# A nanobody against ribonucleoside-diphosphate reductase

An aspartate sits between a lysine and a phenylalanine on a helix of this Pseudonocardiaceae ribonucleoside-diphosphate reductase, placing opposite charges beside an aromatic ring. Nearby strands, loops and the chain's C-terminal tail complete the site.

Target sequence: MPQDVTDAAPVTPTRSRRRLPRVRSGYRLDVDIGGTEFGMTVNVDGDQRLGAVFLDHSKHGSFTHGLVATISELLSTALAYGMPVDEFVERFLHTRFDPCGLTSDPDIRWAASPMDYLARRIGKDFLPRQRQITLGITDANTAAVTA

Starting nanobody: EVQLVESGGGLVQAGDSLRLSCTASGRTFFIFAMAWFRQAPGKEREFVSVIKMVGGITDYADSVRGRFSISADSAKNTVYLQMNSLKPEDTAVYYCAVRVDRPSSQLYREKYLDHWGQGTQVTVSS

A model of the two together, with the target as the first chain:
Amino acid sequence: MPQDVTDAAPVTPTRSRRRLPRVRSGYRLDVDIGGTEFGMTVNVDGDQRLGAVFLDHSKHGSFTHGLVATISELLSTALAYGMPVDEFVERFLHTRFDPCGLTSDPDIRWAASPMDYLARRIGKDFLPRQRQITLGITDANTAAVTA
Amino acid sequence: EVQLVESGGGLVQAGDSLRLSCTASGRTFFIFAMAWFRQAPGKEREFVSVIKMVGGITDYADSVRGRFSISADSAKNTVYLQMNSLKPEDTAVYYCAVRVDRPSSQLYREKYLDHWGQGTQVTVSS
Repeated sequence: MPQDVTDAAPVTPTRSRRRLPRVRSGYRLDVDIGGTEFGMTVNVDGDQRLGAVFLDHSKHGSFTHGLVATISELLSTALAYGMPVDEFVERFLHTRFDPCGLTSDPDIRWAASPMDYLARRIGKDFLPRQRQITLGITDANTAAVTA
Repeated sequence: EVQLVESGGGLVQAGDSLRLSCTASGRTFFIFAMAWFRQAPGKEREFVSVIKMVGGITDYADSVRGRFSISADSAKNTVYLQMNSLKPEDTAVYYCAVRVDRPSSQLYREKYLDHWGQGTQVTVSS
């Protein structure tokens, strides 16, 4: 940790990959989005901060499965290189593509796409309530009821 | 099986402070959140406070906001409730509860908590 401003190395923008422990911690859920089933896995580091996110589709070998797996690798790589969770959520929130519609998640009854759903789930779990309200993930009126 | 052990309850006078603690032990599990509820004599059990272990996000019932503070030590699977400026109406049995393995945004409702402690009595006299 530099404690002296004069010792800062301005030429070195350090881009290091954060490593998760070999034994991963976090949670997993299954969710139906517009009639299609997805799995979502969330890993956290030792400080309970978001470390990796995976979205999967159960039909191996399909075009859709391959794309979802590739996107999951890119998302987790971005987080490993330090993408702020706030920016992560904001970038993918409201993304629109099929499948979309009603979801089986009681906290997120509607999603514009699997990526919109993922952004909403991560935002609810990892962002402060005020930030969720600002982003439109949580209603200010329902937030008062949850208190 | 998950077991929750509360401690720190007692008899105090109005205006005093107390600190409750609750430790979760048992089988390997991911603790998503830990919460405090309370039940006064003749009343239904009510939400007090919750902390989501991911990110340390906290929330409070309006009746305690500003007076109570929840915190956690994730390494010890322990949650604390600092109760300041206690009032006679805070008299209740305080229950610790935990949500494991799956997220929820509705942890102010009892049915979304998976395991419960036996409670610790807090009595606030005038």

Numbering is sequential along each chain and follows no antibody scheme. All structures and changes in binding described here are computed, and none has been confirmed by measurement.

The aspartate is the target's Asp125. The nanobody begins with CDR1 against Tyr27, CDR2 along the helix, and CDR3 reaching Arg121, Asp107 and Val145. Each round mutates the parent sequence, the best nanobody so far, and is compared with it.

## The strand around Tyr27

Round 1 makes F32Y, which is predicted to bind worse. The binder's Phe32, in CDR1, rests against the target's Tyr27 and Asp125. Tyrosine adds only a hydroxyl, but the variant cannot be placed reliably, so its contacts offer no explanation.

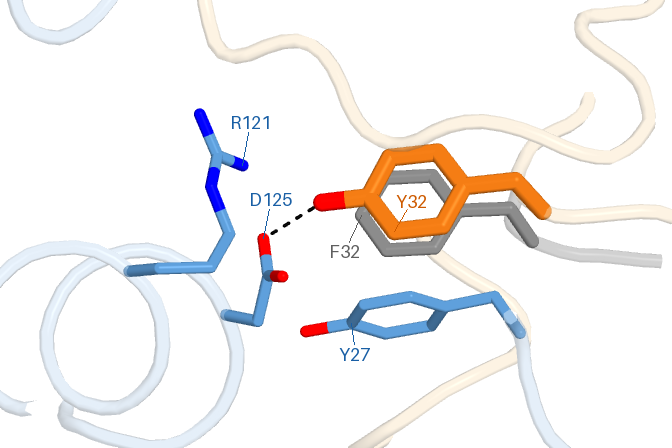
F32Y near the target's Tyr27, Arg121 and Asp125, with the old side chain gray, the new one orange and target residues blue. Here and below, any dashes link polar atoms that lie close in one sampled model; only those that persist from model to model count as bonds in the text.

With F30I+V54G+Y108D in round 2, predicted affinity falls sharply. In the parent, Phe30 covers the target's Gly26, Tyr27 and Val44, Val54 meets Asp125 and Phe126, and Tyr108 leans on Val145. No dependable pose emerges. Each CDR gives up nonpolar surface, a plausible cost that cannot be assigned to any one mutation.

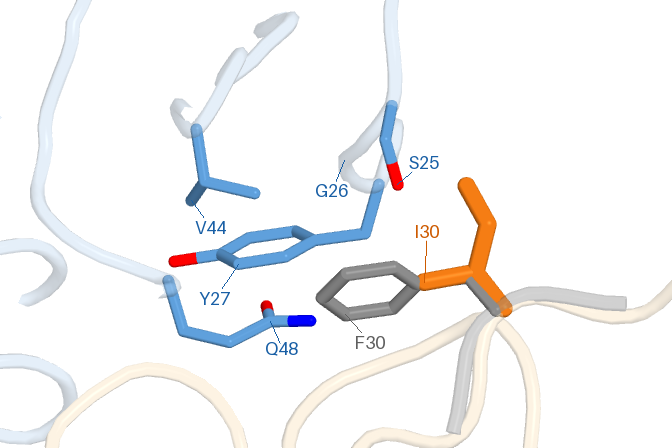
F30I, laid onto the parent's pose, near the target's Gly26, Tyr27 and Val44.

Round 3 tries D101L, and it ranks lower. The binder's Asp101, in CDR3, only grazes the target's Tyr27 and Arg28, and the variant's placement is uncertain. The carboxylate may help shape the loop or complement Arg28 from a distance.

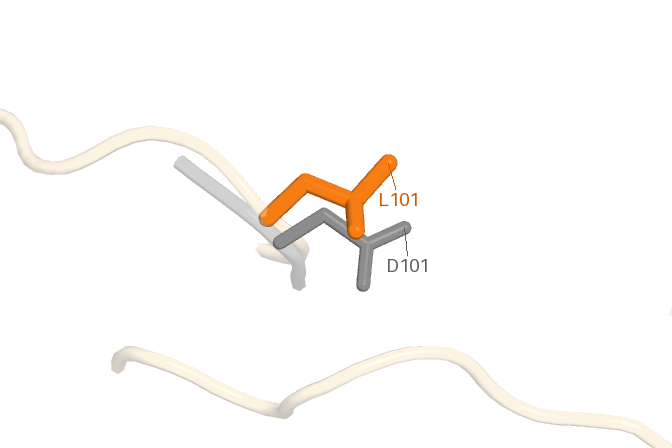
D101L, with no target residue close enough to be drawn.

F30K+D101Y+Y108R, in round 4, is computed to be strongly unfavorable. The binder's aromatic contacts with Tyr27, Val44 and Val145 are handed to flexible, charged side chains, and Asp101 is replaced again. A mismatch with those nonpolar surfaces seems likely, though there is no trustworthy pose to show it.

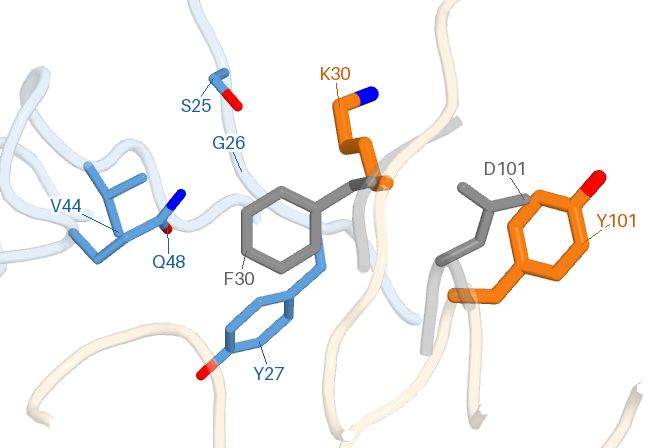
F30K and D101Y, laid onto the parent's pose, near the target's Gly26, Tyr27 and Val44.

## CDR3, from Asp107 to Val145

Round 5 introduces S105D, which is predicted to bind better. The binder's Ser105 hydrogen-bonds to the target's Asp107 through both backbone and side chain. Aspartate keeps the backbone bond and forms salt bridges with the target's Arg121 and Lys124, which apparently outweigh its closeness to the like charges of Asp107 and Asp125. In CDR2, Ile57 trades contact with Pro128 for Phe126. S105D joins the parent sequence.

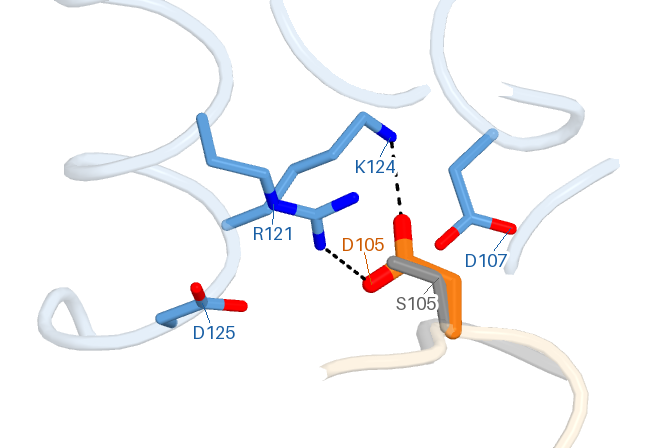
S105D among the target's Asp107, Arg121, Lys124 and Asp125.

In round 6, Y108I ranks lower. Both tyrosine and isoleucine lie against the target's Val145, so the contacts do not account for the difference. In this pose, the larger ring may simply cover the valine better.

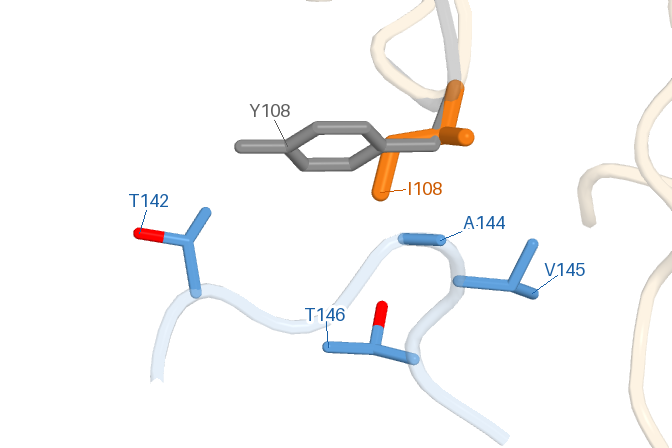
Y108I beside the target's Ala144, Val145 and Thr146.

S104E follows in round 7 and is predicted to be very harmful. The binder's Ser104 brushes the target's Asp107, and the glutamate variant has no reliable pose. Another carboxylate beside the binder's own Asp105 may crowd too much negative charge against Asp107.

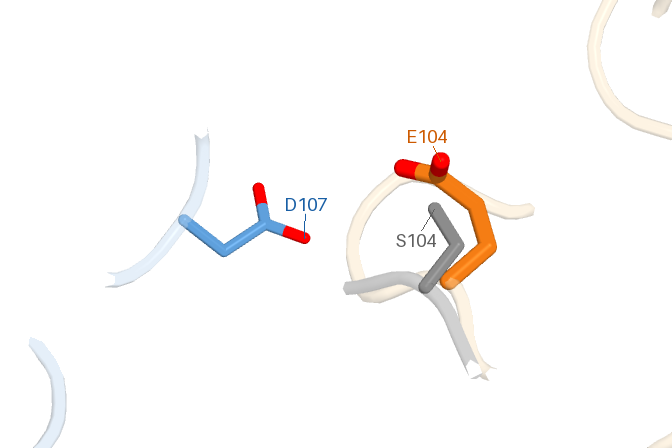
S104E next to the target's Asp107.

Round 8 combines G55S+D101N+Q106R, and predicted affinity drops steeply. In the parent, Gly55 of CDR2 makes a backbone hydrogen bond with the target's Gln48, Gln106 bonds to Asp107, and Asp101 lies at the rim. The variant's position is unresolved, and the three effects cannot be separated.

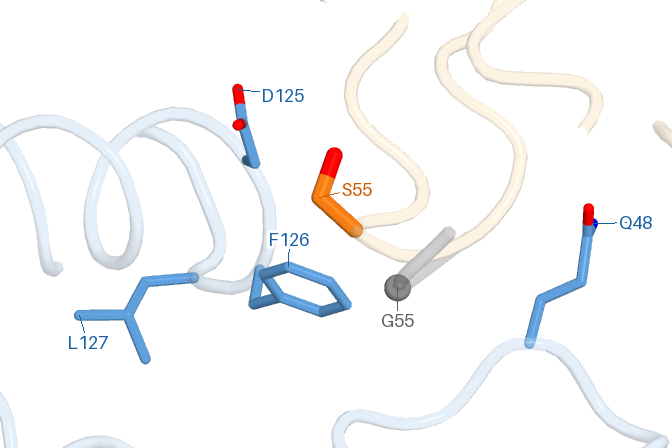
G55S near the target's Gln48, Asp125, Phe126 and Leu127.

F32Y+D101N+Y108I, in round 9, is computed to be unfavorable. Tyr32 keeps the contacts of phenylalanine and adds a hydrogen bond to the target's Asp125, which also gains a salt bridge from Lys52 and contact from Ile57. Asn101 stays peripheral and Ile108 still meets Val145, while the binder's Asp105 fits less closely against Lys124. New polar bonds evidently do not guarantee a better rank.

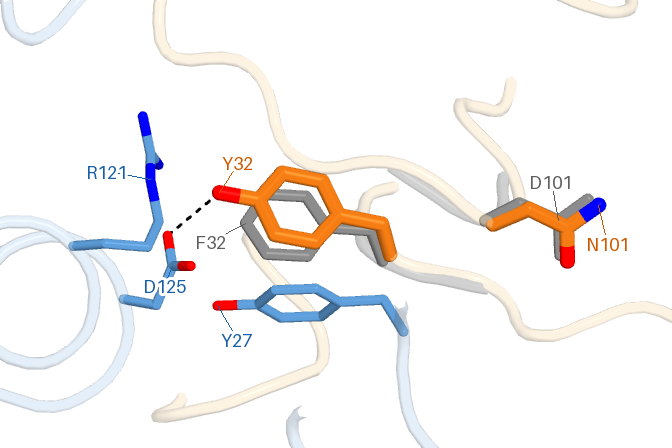
F32Y and D101N, with the target's Tyr27, Arg121 and Asp125.

## CDR2 and the helix

Round 10 makes K52P, which is predicted to bind much worse. The binder's Lys52 donates a hydrogen bond to the backbone of the target's Lys124. Proline cannot supply that bond and may also distort the start of CDR2, although no credible pose is available to check.

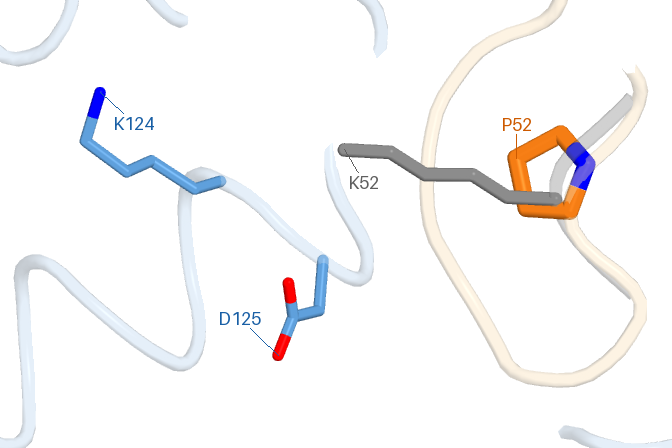
K52P, laid onto the parent's pose, near the target's Lys124 and Asp125.

M53A ranks lower in round 11. Methionine and alanine both make only glancing contact with the target's Gln48, so the interface does not explain the loss. Met53 may support the loop from within the nanobody.

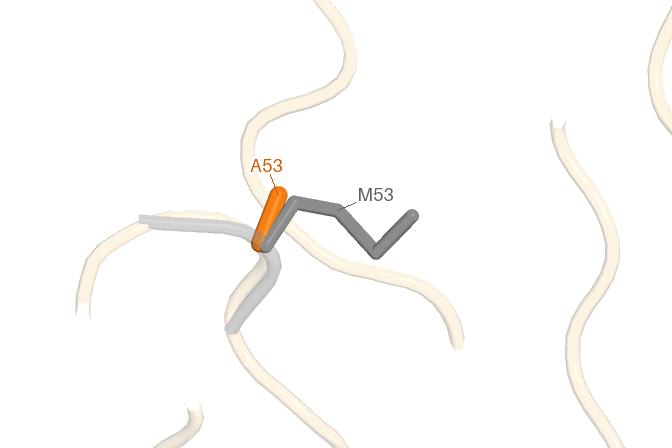
M53A, with no target residue near enough to be drawn.

For F32Y+V54P+G55S in round 12, predicted affinity falls a long way. The parent uses these positions to reach the target's Tyr27, Asp125, Phe126 and Gln48, and the variant cannot be located with confidence. Adding proline while removing the adjacent glycine restricts the backbone, which may strain the CDR2 turn.

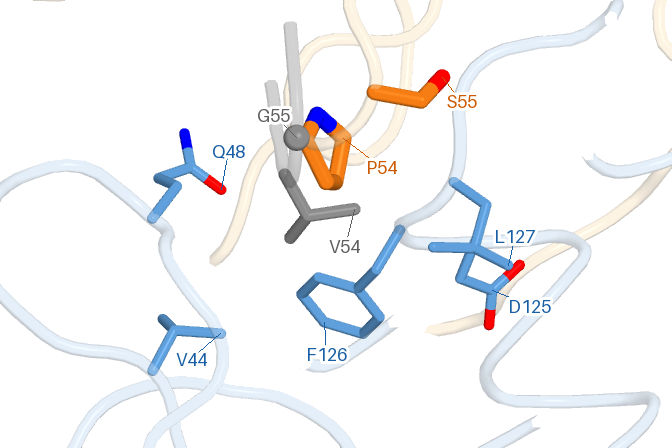
V54P and G55S near the target's Gln48, Asp125 and Phe126.

Round 13 returns to CDR3 with D101V, computed to be highly unfavorable and again lacking a dependable pose. Like leucine, valine replaces a charge near the target's Tyr27 and Arg28 with hydrocarbon. Both results suggest that Asp101 matters more than its faint contacts imply.

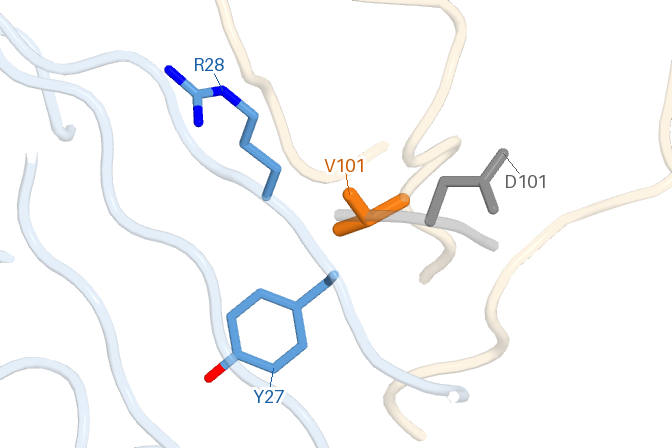
D101V near the target's Tyr27 and Arg28.

In round 14, F32Y+V54P+R109L is predicted to be helpful. Tyr32 leaves the target's Tyr27 and hydrogen-bonds to Asp125, while Pro54 rests on Phe126 alone. Position 109 in CDR3 has no persistent target contact as either arginine or leucine. The binder's Asp62 reaches Thr146, but Lys52 and Gly55 lose their bonds to Lys124 and Gln48. Since F32Y alone ranked lower, the gain presumably depends on its companions, and all three are carried forward.

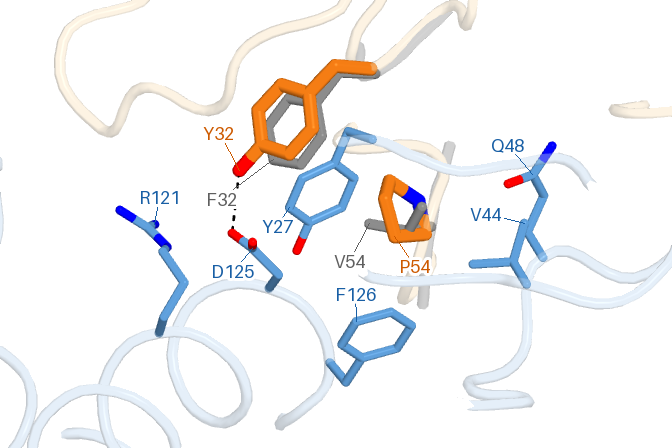
V54P and F32Y with the target's Tyr27, Asp125 and Phe126.

Round 15 adds G55S alone, and it ranks far lower. The binder's Gly55 now only skims the target's Gln48, Asp125 and Phe126, and the serine variant has no settled pose. In this arrangement the turn may need glycine's flexibility or lack room for a side chain.

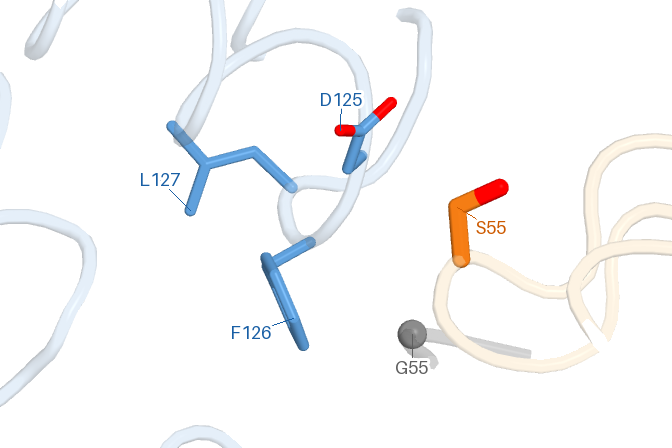
G55S beside the target's Asp125, Phe126 and Leu127.

## The tail and the flanks of the site

With G55S+Q106R+Y108I in round 16, predicted affinity rises. The pose shifts, and Ser55 now makes a backbone hydrogen bond with the target's Asp125 and touches Phe126. Residue 106 exchanges a faint contact with Asp107 for one with Ala147. Ile108 keeps Val145 and adds Thr146, including a backbone hydrogen bond.

Elsewhere, the binder's Val50 meets Val145, Lys52 bonds to the Ala144 backbone and Ile57 reaches Arg129. Phe47 and Asp62 let go of the tail, and Asp105 loses its salt bridge to Arg121. G55S and Y108I each ranked lower alone, so the new pose probably accommodates what earlier ones could not. The set enters the parent sequence, with no single mutation earning the credit.

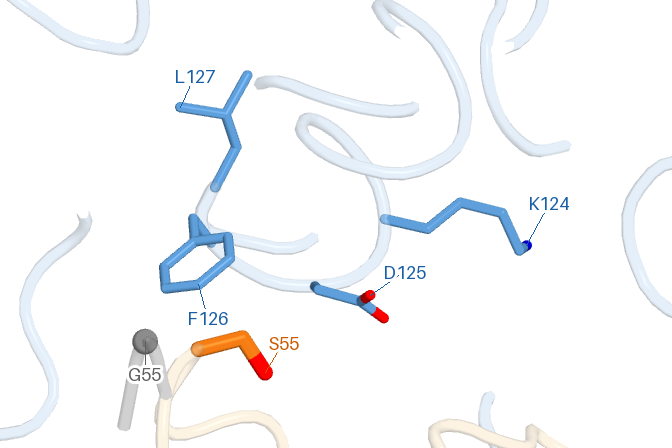
G55S with the target's Lys124, Asp125, Phe126 and Leu127.

F29G+F30L+I108T, in round 17, is predicted to bind worse. Position 29 stays marginal to the target's Ser25. Leu30 retains Gly26, Tyr27 and Gln48 but misses Val44, and Thr108 loses its hold on Val145 and Thr146. The binder's Val50, Lys52 and Asp59 also give up tail contacts. New links from Thr58 to Arg129 and from Arg106 to Asp107 apparently do not compensate.

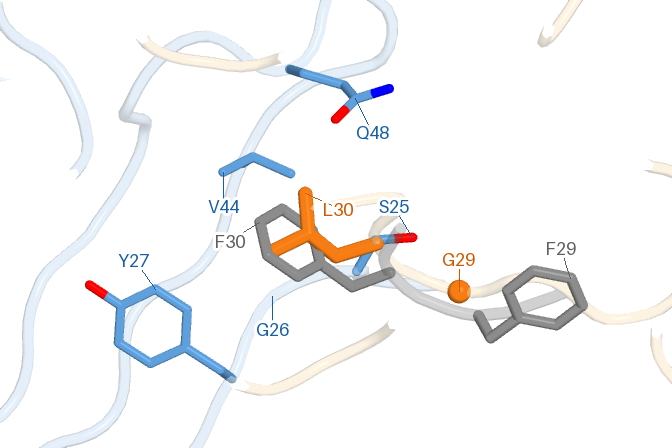
F30L and F29G near the target's Ser25, Tyr27, Val44 and Gln48.

Round 18 makes R99K, which is computed to be favorable and is kept. Neither residue at this CDR3 position touches the target consistently, and the binder's Asp59 loses hydrogen bonds to the Ala144 and Val145 backbone. The contacts do not explain the gain, which may arise within the loop.

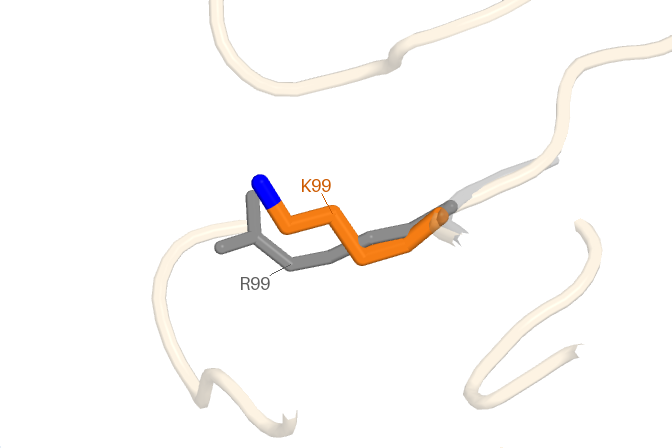
R99K, with no target residue within drawing range.

## What the target asks of a binder

The best design carries F32Y+V54P+G55S+R99K+S105D+Q106R+Y108I+R109L. It ranks far above the start, and its interface is modelled with confidence.

Final nanobody: EVQLVESGGGLVQAGDSLRLSCTASGRTFFIYAMAWFRQAPGKEREFVSVIKMPSGITDYADSVRGRFSISADSAKNTVYLQMNSLKPEDTAVYYCAVKVDRPSDRLILEKYLDHWGQGTQVTVSS

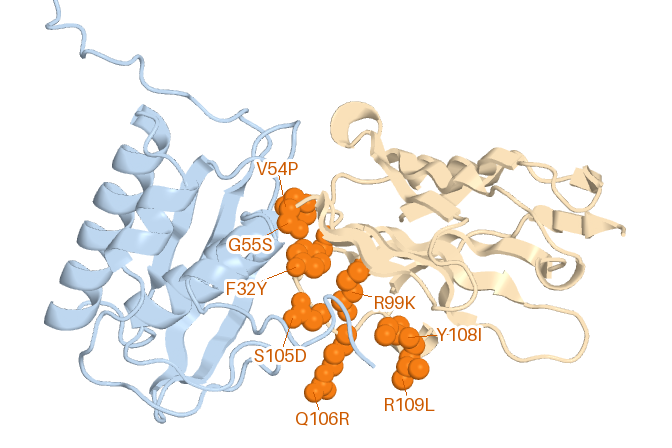
The final complex, with the target pale blue, the binder pale orange and side chains that differ from the start as orange spheres.

The predictions favor nonpolar cover for the target's strands, supplied by Phe30 over Gly26, Tyr27 and Val44 and by Pro103 against Tyr27 and Leu29. Along the helix, they favor a carboxylate at binder position 105, paired with Lys124 and supported by a single-mutation comparison. In the final combination, Tyr32 offers Asp125 a hydroxyl, while the compact Pro54 and Ser55 fit against Phe126.

The target's tail is best served in these models by aliphatic side chains and backbone hydrogen bonds. The binder's Val50, Leu107, Ile108 and Leu109 cover the stretch from Val145 to Ala147. Lys52 bonds to the Ala144 backbone, and residues 105, 107 and 108 to that of Thr146.

The predictions disfavor glutamate at binder position 104, proline at 52, alanine at 53 and aliphatic replacements for Asp101. Every combination that replaced Phe30 and put a polar or charged residue at 108 also ranked lower. Tyr32, Ser55 and Ile108 are favored only in combination, so their predicted benefit should not be assumed to carry over to another pose.